# Fitting a helical minibinder to the strands of a DUF1508 protein

The most distinctive residue of this site is a lysine on a target strand, which the starting binder meets with hydrophobic side chains instead of an opposite charge. The target is a DUF1508 domain-containing protein from Gammaproteobacteria, and the binder is a 64-residue helical miniprotein.

Target sequence: MAATFELKTTPEQQFHFTLVDTDGIDLLIGGEYPSRQEAEQAISEVRTGSLMGHLIAAGKVPAGDSFFVIKNGGGEIIAKSQLFSSQMEFDSSLHQVKDNACVAEITDLTTGS

Starting binder: EIERYKFTIKSSKERSMAYALLYFLYEESKEKGFSIEEFKERVKSAKKFFSGDATAEIEEILEQ

Here is the predicted structure of the unmutated complex.
């Protein structure tokens, strides 16, 4: 499998997920959520959003670097990419997200429920 | 107007993801014609991606 969600806890006891490729590079970065259910719901929304072009948006910073975000149906941003300095890296990462996020397995790295 | 927040967002400095998200929300709001209130709501919604000192930057924007 080409990409995997990783679910973790933070030092502040929040839940956090990333979507990582086989090299361990973050393709998508989630927020911090107060419960496991909220984080897993966000992952489910990322799967759906990755398949729907209108839920994916691109942005740029004034320095020229680019990134993309995944939204839920309410317009809330639920995941973001890294900053890219090249369009090739942006396009490659977005392609991997579109291909893999919907089917990626979840590796539960939390210490408990 | 929304353009006034450009300096605030720019001065939050760095290439941190917090800065990138704030700038994205500013540009999206400008492009789509969102009101200042709608912009602020979207900034508030994005707080889950921010921590530490970036939270203070968000609060400053929300108070303007």
């Amino acid at each position: 499998m080409a990409a995997t969600f990783e679910l973790k806890t933070t030092p502040e006891q929040q839940f956090h997920f990333t979507l990582v490729d086989t090299d361990g590079i973050d393709l998508l970065i989630g927020g911090e959520y107060p419960s496991r259910q909220e984080a897993e719901q966000a992952i489910s929304e990322v799967r759906t959003g990755s398949l729907m072009g209108h839920l994916i948006a691109a942005g740029k910073v004034p320095a020229g670097d680019s990134f993309f975000v995944i939204k839920n149906g309410g317009g809330e941003i639920i995941a973001k990419s890294q900053l890219f300095s090249s369009q090739m890296e942006f396009d490659s990462s977005l392609h991997q997200v579109k291909d893999n996020a919907c089917v990626a397995e979840i590796t539960d790295l939390t210490t408990g429920s | 107007e929304i353009e006034r927040y450009k300096f605030t967002i720019k001065s939050s400095k760095e290439r941190s993801m917090a800065y990138a998200l704030l700038y994205f929300l500013y540009e999206e709001s400008k492009e789509k014609g969102f009101s200042i209130e709608e912009f602020k709501e979207r900034v508030k919604s994005a707080k889950k991606f921010f921590s530490g000192d970036a939270t203070a930057e968000i609060e400053e924007i929300l108070e303007q």

All structures and outcomes here are computed, and none has been confirmed by experiment. Each mutant is built on and compared with the parent, meaning the best design so far. Substitutions are always in the binder, and target residues are labelled as such.

## Helices 2 and 3 against the strands

The first mutant is F7P+F49M. Phe7 has no stable contact with the target, while Phe49 in helix 3 lies against target Gly30, Gly31 and the stretch from Ile77 to Lys80. Predicted affinity increases, and this becomes the parent. Met49 keeps those neighbours and adds a backbone hydrogen bond to target Lys80. A flexible chain may settle more easily than a ring beside the glycines, though Pro7 could contribute indirectly.

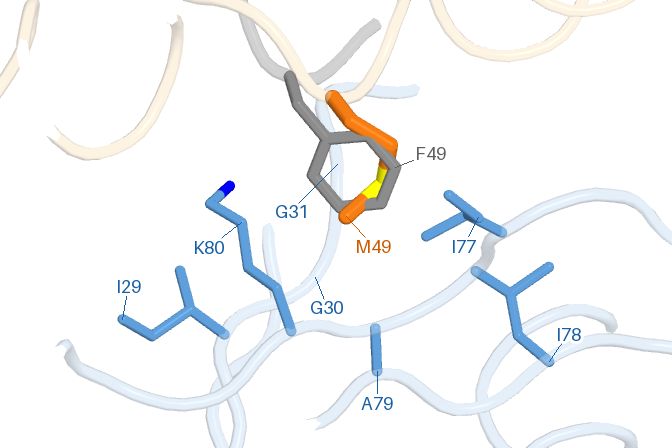
F49M beside target Gly30, Gly31 and Ile77 to Lys80, with the old side chain gray, the new one orange and target residues blue. Only one of the repeated predictions is pictured each time, with dashes for its possible hydrogen bonds; only those that persist from model to model count as bonds in the text.

Y19W+E28W changes helix 2, where Tyr19 rests on target Val61 and Pro62 and Glu28 forms a salt bridge with target Lys71. Predicted affinity decreases. Trp19 finds no lasting partner, and Trp28 trades the salt bridge for contact with target Gly75. The larger rings apparently do not repay what is lost.

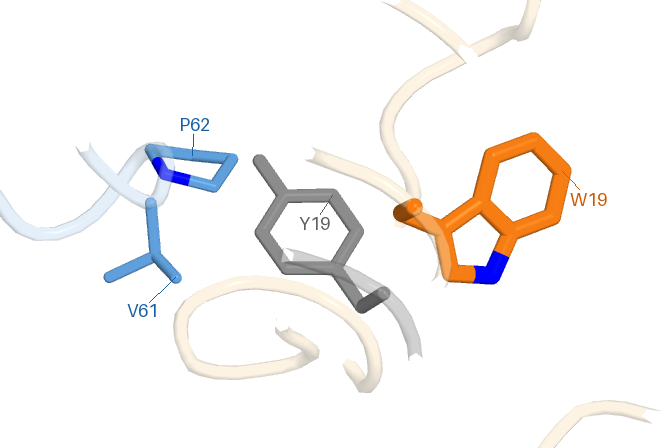
Y19W with target Val61 and Pro62.

In L21N+F24D+M49N, Leu21 starts against target Lys80, Phe24 against target Ala57, Phe67, Val69, Lys71 and Ile77, and Met49 beside the target glycines. Predicted affinity decreases sharply, and the binder cannot be placed reliably. Polar groups probably suit these largely nonpolar surfaces poorly, but no single substitution can be blamed.

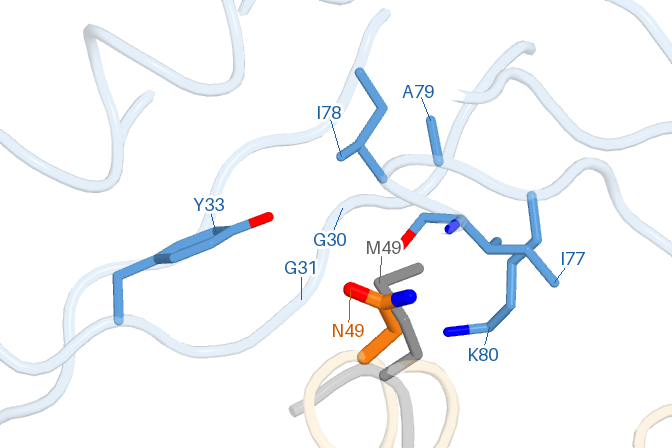
M49N overlaid on the parent's pose, near target Gly30, Gly31 and Ile77 to Lys80.

R42Q+K48R alters helix 3. Arg42 sits near the like charge of target Lys71, while Lys48 touches target Tyr33 and pairs backbone to backbone with target Glu32. Predicted affinity is essentially unchanged, so the parent stays. Arg48 keeps the pairing and adds contacts, including a salt bridge to target Glu38. Gln42 only grazes target Gly75, and Ser45 loses its hydrogen bond to target Glu76, so gains and losses may cancel.

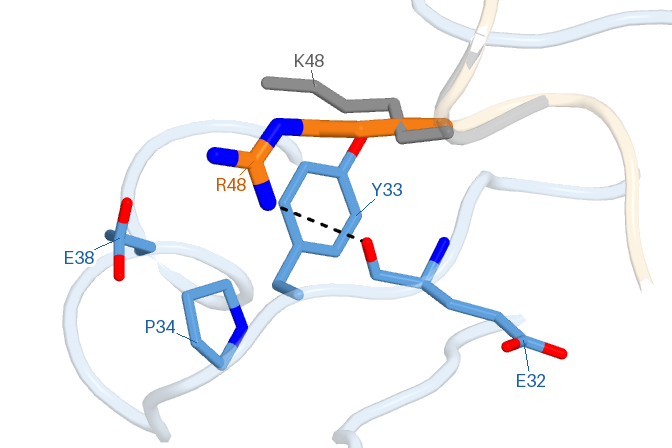
K48R with target Glu32, Tyr33, Pro34 and Glu38.

L21E+R42W replaces the leucine against target Lys80 and the arginine near target Lys71. The result is a large decrease in predicted affinity, with no dependable binding pose. Glutamate might look like a partner for the lysine, but target Val69 and Ile77 are also nearby, and burying a charge there could be costly. Trp42 may share the blame.

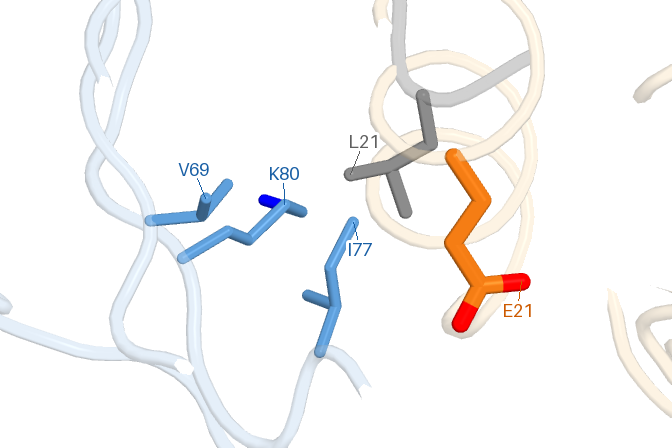
L21E with target Val69, Ile77 and Lys80.

## Around target Lys80 and Phe67

R4K+M17P+M49L covers Arg4, which has no stable target contact, Met17, which lies on target Phe67, Lys80 and Leu83, and Met49 at the target glycines. Predicted affinity holds about level, and the parent is retained. Pro17 only brushes the target, while Leu49 preserves most of the packing and the backbone bond to target Lys80. Position 49 seems to accept another aliphatic chain.

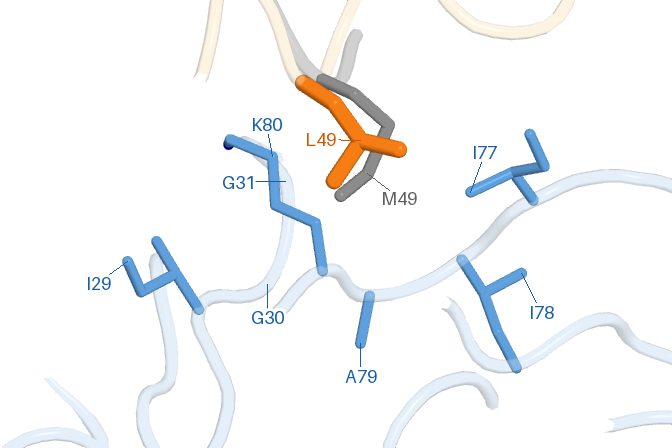
M49L with target Gly30, Gly31 and Ile77 to Lys80.

M17D+S45Y changes the same Met17 along with Ser45, which hydrogen bonds to target Glu76. There is no clear change in predicted affinity, and neither substitution is kept. Asp17 forms a salt bridge with target Lys80, and Tyr45 lies on target Glu76 and Ile78. However, Met49 loses some packing and its backbone bond, which may offset those gains.

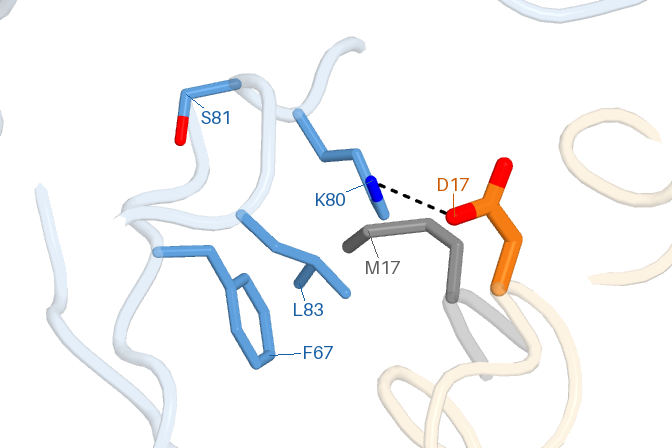
M17D with target Phe67, Lys80, Ser81 and Leu83.

M17Y+Y23I+E28Y runs along helix 2, replacing Met17 on target Phe67, Lys80 and Leu83, Tyr23 on target Pro62, and Glu28 at target Lys71. Here predicted affinity decreases. Tyr17 adds a hydrogen bond to the backbone of target Ser81, but Ile23 loses contact and the salt bridge disappears. The binder also shifts, and Phe24 leaves target Phe67 and Val69. These losses plausibly outweigh the new bond.

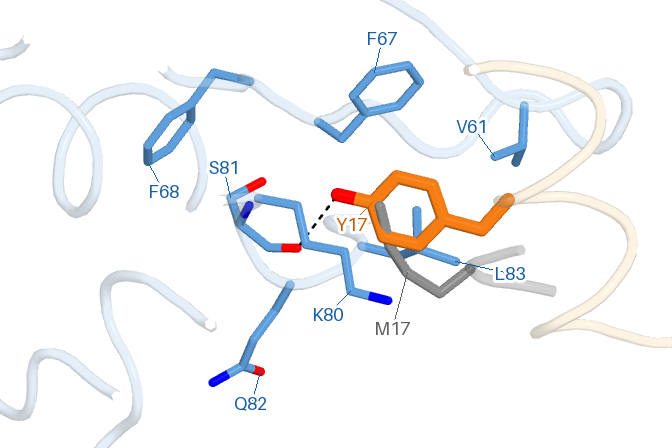
M17Y with target Phe67 and Lys80 to Leu83.

In Y19N+A20K+M49S, Tyr19 starts on target Val61 and Pro62, Ala20 on target Phe67, and Met49 at the target glycines. Predicted affinity decreases steeply, and no trustworthy pose emerges. Lysine may not fit where alanine meets the ring, and serine probably cannot cover methionine's surface, though the effects are inseparable.

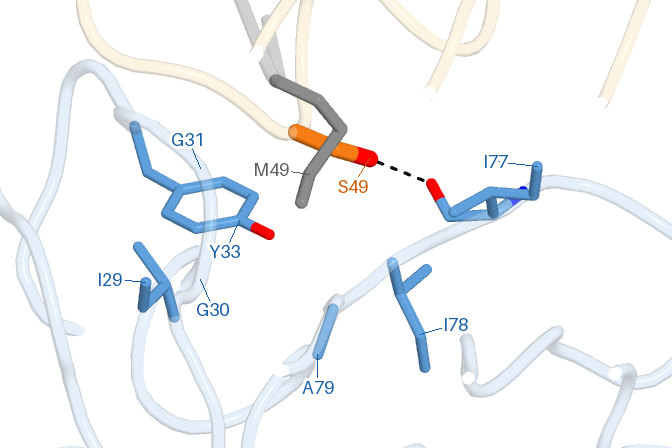
M49S with target Gly30, Gly31, Ile77 and Ile78.

L21M+E28D exchanges the residues facing target Lys80 and Lys71, respectively. A decrease in predicted affinity follows. Met21 extends its contacts to target Phe67 and Ile77, but Asp28 makes no salt bridge, and Phe24 loses target Lys71 and Ile77. Aspartate carries the same charge as glutamate, so the likely problem at position 28 is reach.

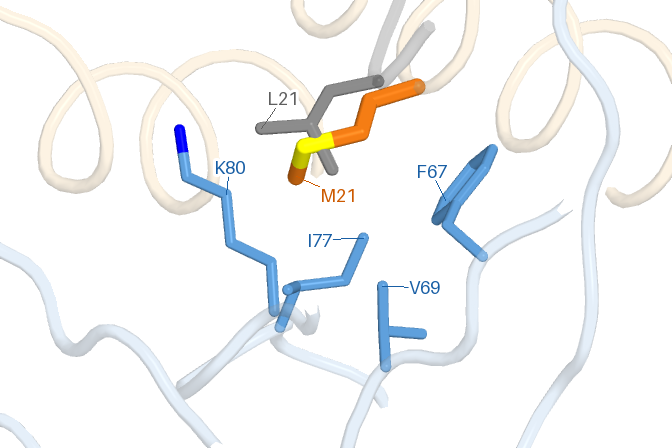
L21M with target Phe67, Val69, Ile77 and Lys80.

## Target Ile77 and the rim of the site

E14N+K32E+A46H involves Glu14 and Ala46, neither in stable contact, and binder Lys32, which sits near target Lys71. Predicted affinity increases, and all three substitutions carry forward. His46 lies against target Ile77 and hydrogen bonds to its backbone, while Asn14 skims target Val61 and Ala63. Binder Glu32 makes no lasting contact, but the like-charge pairing is gone. Either the new bond or reduced repulsion could explain the gain.

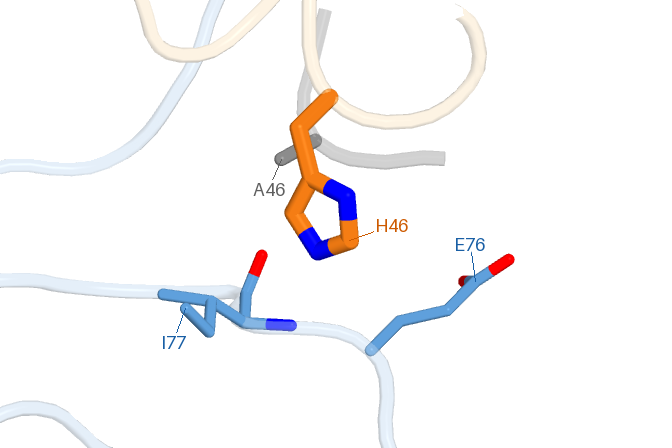
A46H with target Glu76 and Ile77.

S16M+H46Q+M49Q changes Ser16, which grazes target Leu83, His46 at target Ile77, and Met49 at the target glycines. Predicted affinity decreases. Met16 rests on target Leu83, Gln46 keeps the bond to target Ile77, and Gln49 adds hydrogen bonds but leaves target Gly30, Gly31 and Ala79. Nonpolar coverage there may be worth more than extra polar bonds.

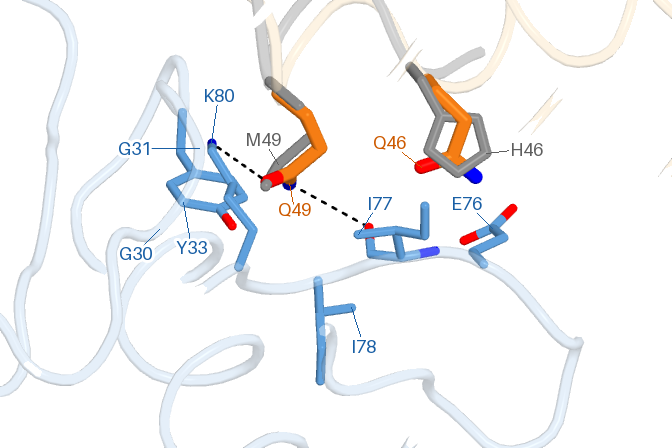
M49Q and H46Q with target Gly30, Gly31, Glu76, Ile77 and Lys80.

M17L+G52K+T55F combines Met17, now against target Phe67 and Lys80 to Leu83, with two helix 4 positions that lack stable target contacts. This mutant increases predicted affinity and becomes the parent. Leu17 touches only target Lys80, Gln82 and Leu83, and neither Lys52 nor Phe55 engages the target. The contacts do not explain the gain.

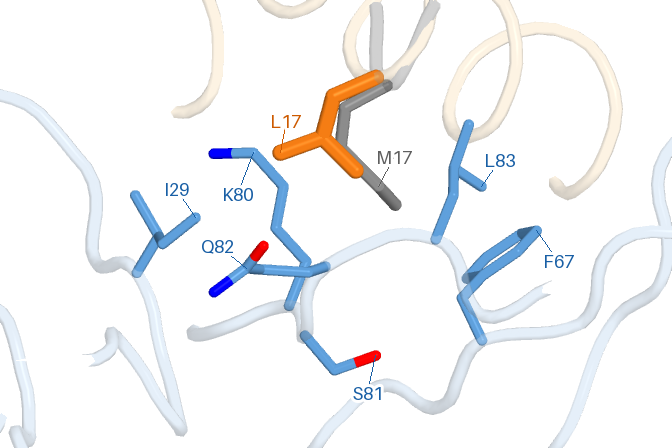
M17L with target Phe67 and Lys80 to Leu83.

F50N+K52Y replaces Phe50, a loop residue in glancing contact with target Glu32, and Lys52, which has no regular partner. Predicted affinity decreases greatly. Neither new residue holds a target contact, so the interface offers little explanation. Phe50 may support the binder's own fold, but that is conjecture.

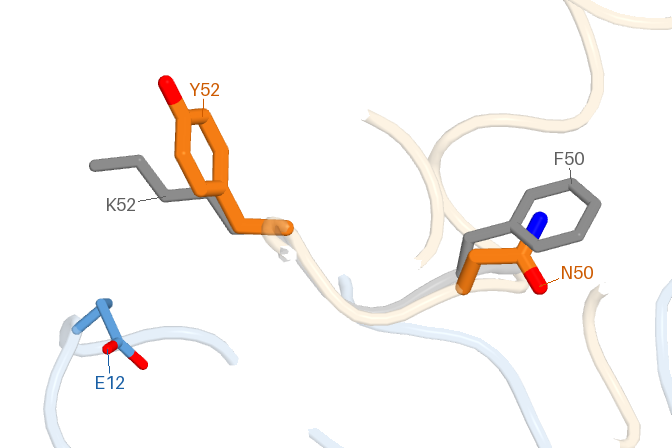
F50N and K52Y with target Glu12.

With L17Y+K52H, the outgoing residues are Leu17, on target Lys80, Gln82 and Leu83, and the same Lys52. The pair decreases predicted affinity. Tyr17 reaches target Ile29 but leaves target Lys80, and His52 stays unengaged. Both mutants carrying Tyr17 lose ground, which suggests that the ring fits poorly, although neither tests it alone.

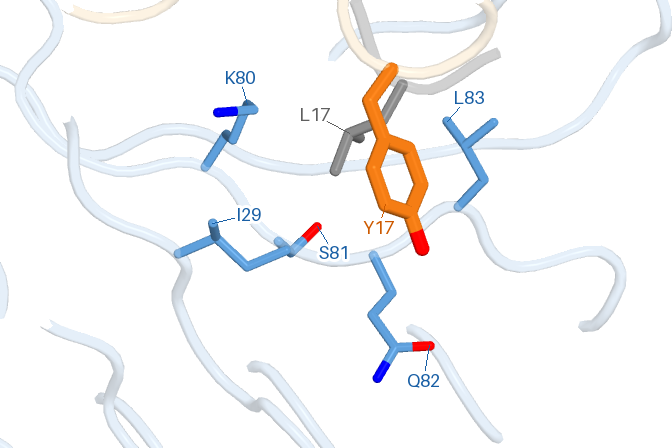
L17Y with target Ile29, Lys80, Gln82 and Leu83.

## The target loops at Gly31 and Pro62

E28Q+M49E+S51T alters Glu28 at target Lys71, Met49 at the target glycines, and Ser51, which lightly touches target Glu32. Predicted affinity decreases sharply, leaving the binder's placement uncertain. Neutralizing the salt bridge and putting a charge on a nonpolar patch are both plausible causes.

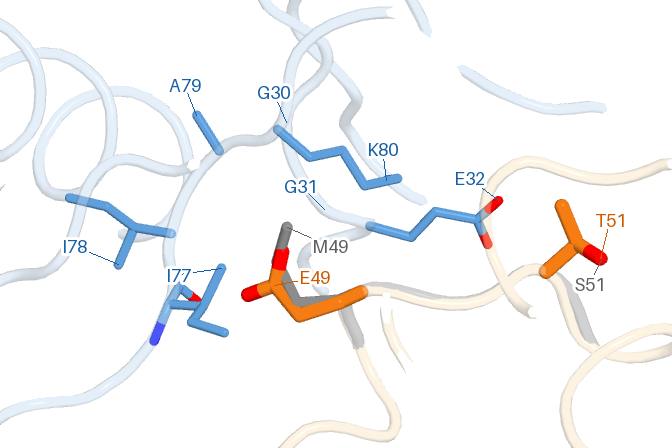
M49E and S51T overlaid on the parent's pose, near target Gly30 to Glu32 and Ile77 to Lys80.

K48H+M49Y changes neighbours in helix 3: Lys48 at target Glu32 and Tyr33, and Met49 across target Gly30, Gly31 and Ile77 to Ala79. There is a large decrease in predicted affinity. The backbone bonds survive, but His48 leaves target Tyr33, and Tyr49 leaves target Gly30 and Ala79 while bonding to the backbone of target Ile77. Since phenylalanine fits here in the starting design, the added hydroxyl or His48 may matter more than the ring itself.

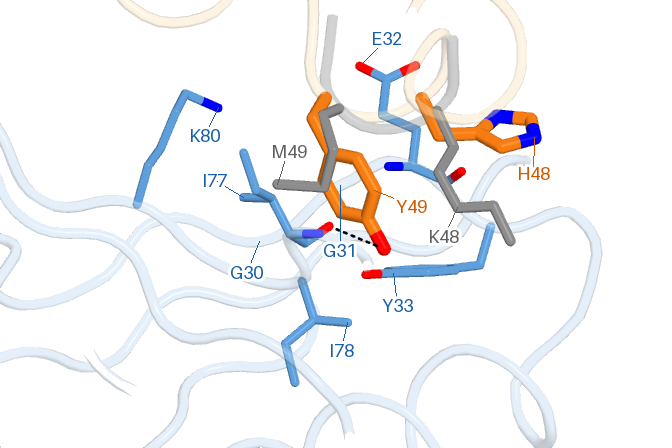
M49Y and K48H with target Gly30 to Tyr33, Ile77 and Ile78.

K6E+K13A lies in helix 1, where Lys6 has no stable target contact and Lys13 just reaches target Gln82. Predicted affinity increases, and both substitutions are kept. Ala13 settles on target Val61 and Pro62, Lys10 also meets that proline, and Asn14 hydrogen bonds to the backbone of target Ala63, although Phe24 loses target Lys71. The small alanine probably lets the helix approach the loop, and the change in charge may help too.

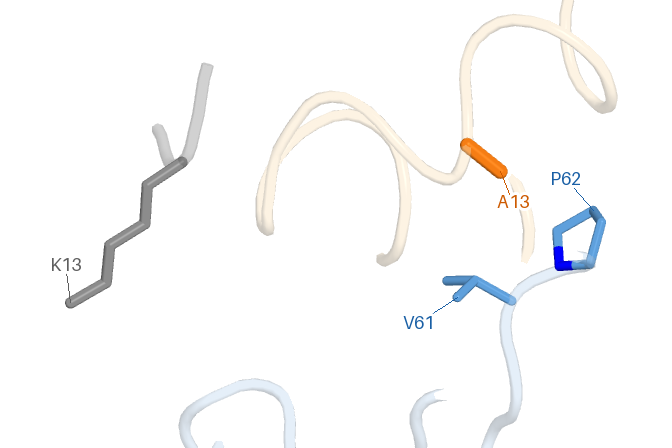
K13A beside target Val61 and Pro62, with the previous binder overlaid on the new pose.

## The interface as a whole

The best design is K6E+F7P+K13A+E14N+M17L+K32E+A46H+F49M+G52K+T55F. Its predicted affinity is far above that of the starting binder, and its interface is modelled with confidence.

Final binder: EIERYEPTIKSSANRSLAYALLYFLYEESKEEGFSIEEFKERVKSHKKMFSKDAFAEIEEILEQ

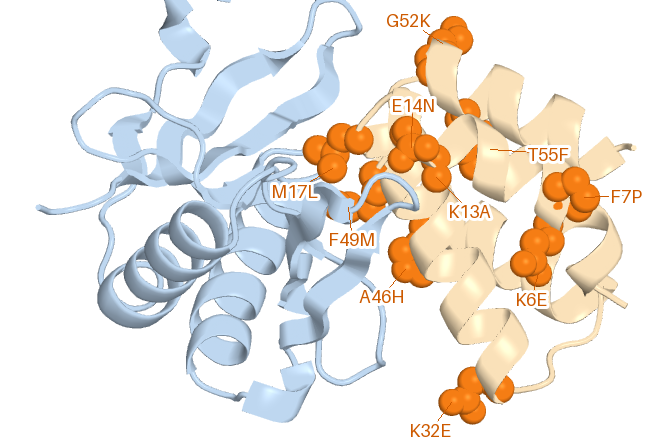
The final complex, with the target pale blue, the binder pale orange and side chains that differ from the start as orange spheres.

Because every mutant combines substitutions, preferences at single positions remain inferences. The predictions favor a nonpolar centre, with Phe24 on the target surface from Ala57 to Gly59 and around Phe67, Val69 and Ile77, flanked by a small Ala20 and an aliphatic Leu21. At binder position 49, they favor methionine against the target glycines and appear to tolerate leucine. Binder position 17 is more permissive, ending as leucine against target Lys80 and Leu83.

Around that centre, the favored design has Glu28 reaching target Lys71, His46 bonding to the backbone of target Ile77, and Lys48 pairing its backbone with target Glu32 while resting on target Tyr33. A small Ala13 and a polar Asn14 suit the target stretch from Val61 to Ala63.

The predictions argue against polar or charged residues at binder positions 20, 21, 24 and 49, tyrosine at 17 or 49, and shortening or neutralizing Glu28. They also suggest caution with Phe50, however little it touches, and with any new hydrogen bond or salt bridge that comes at the cost of central packing.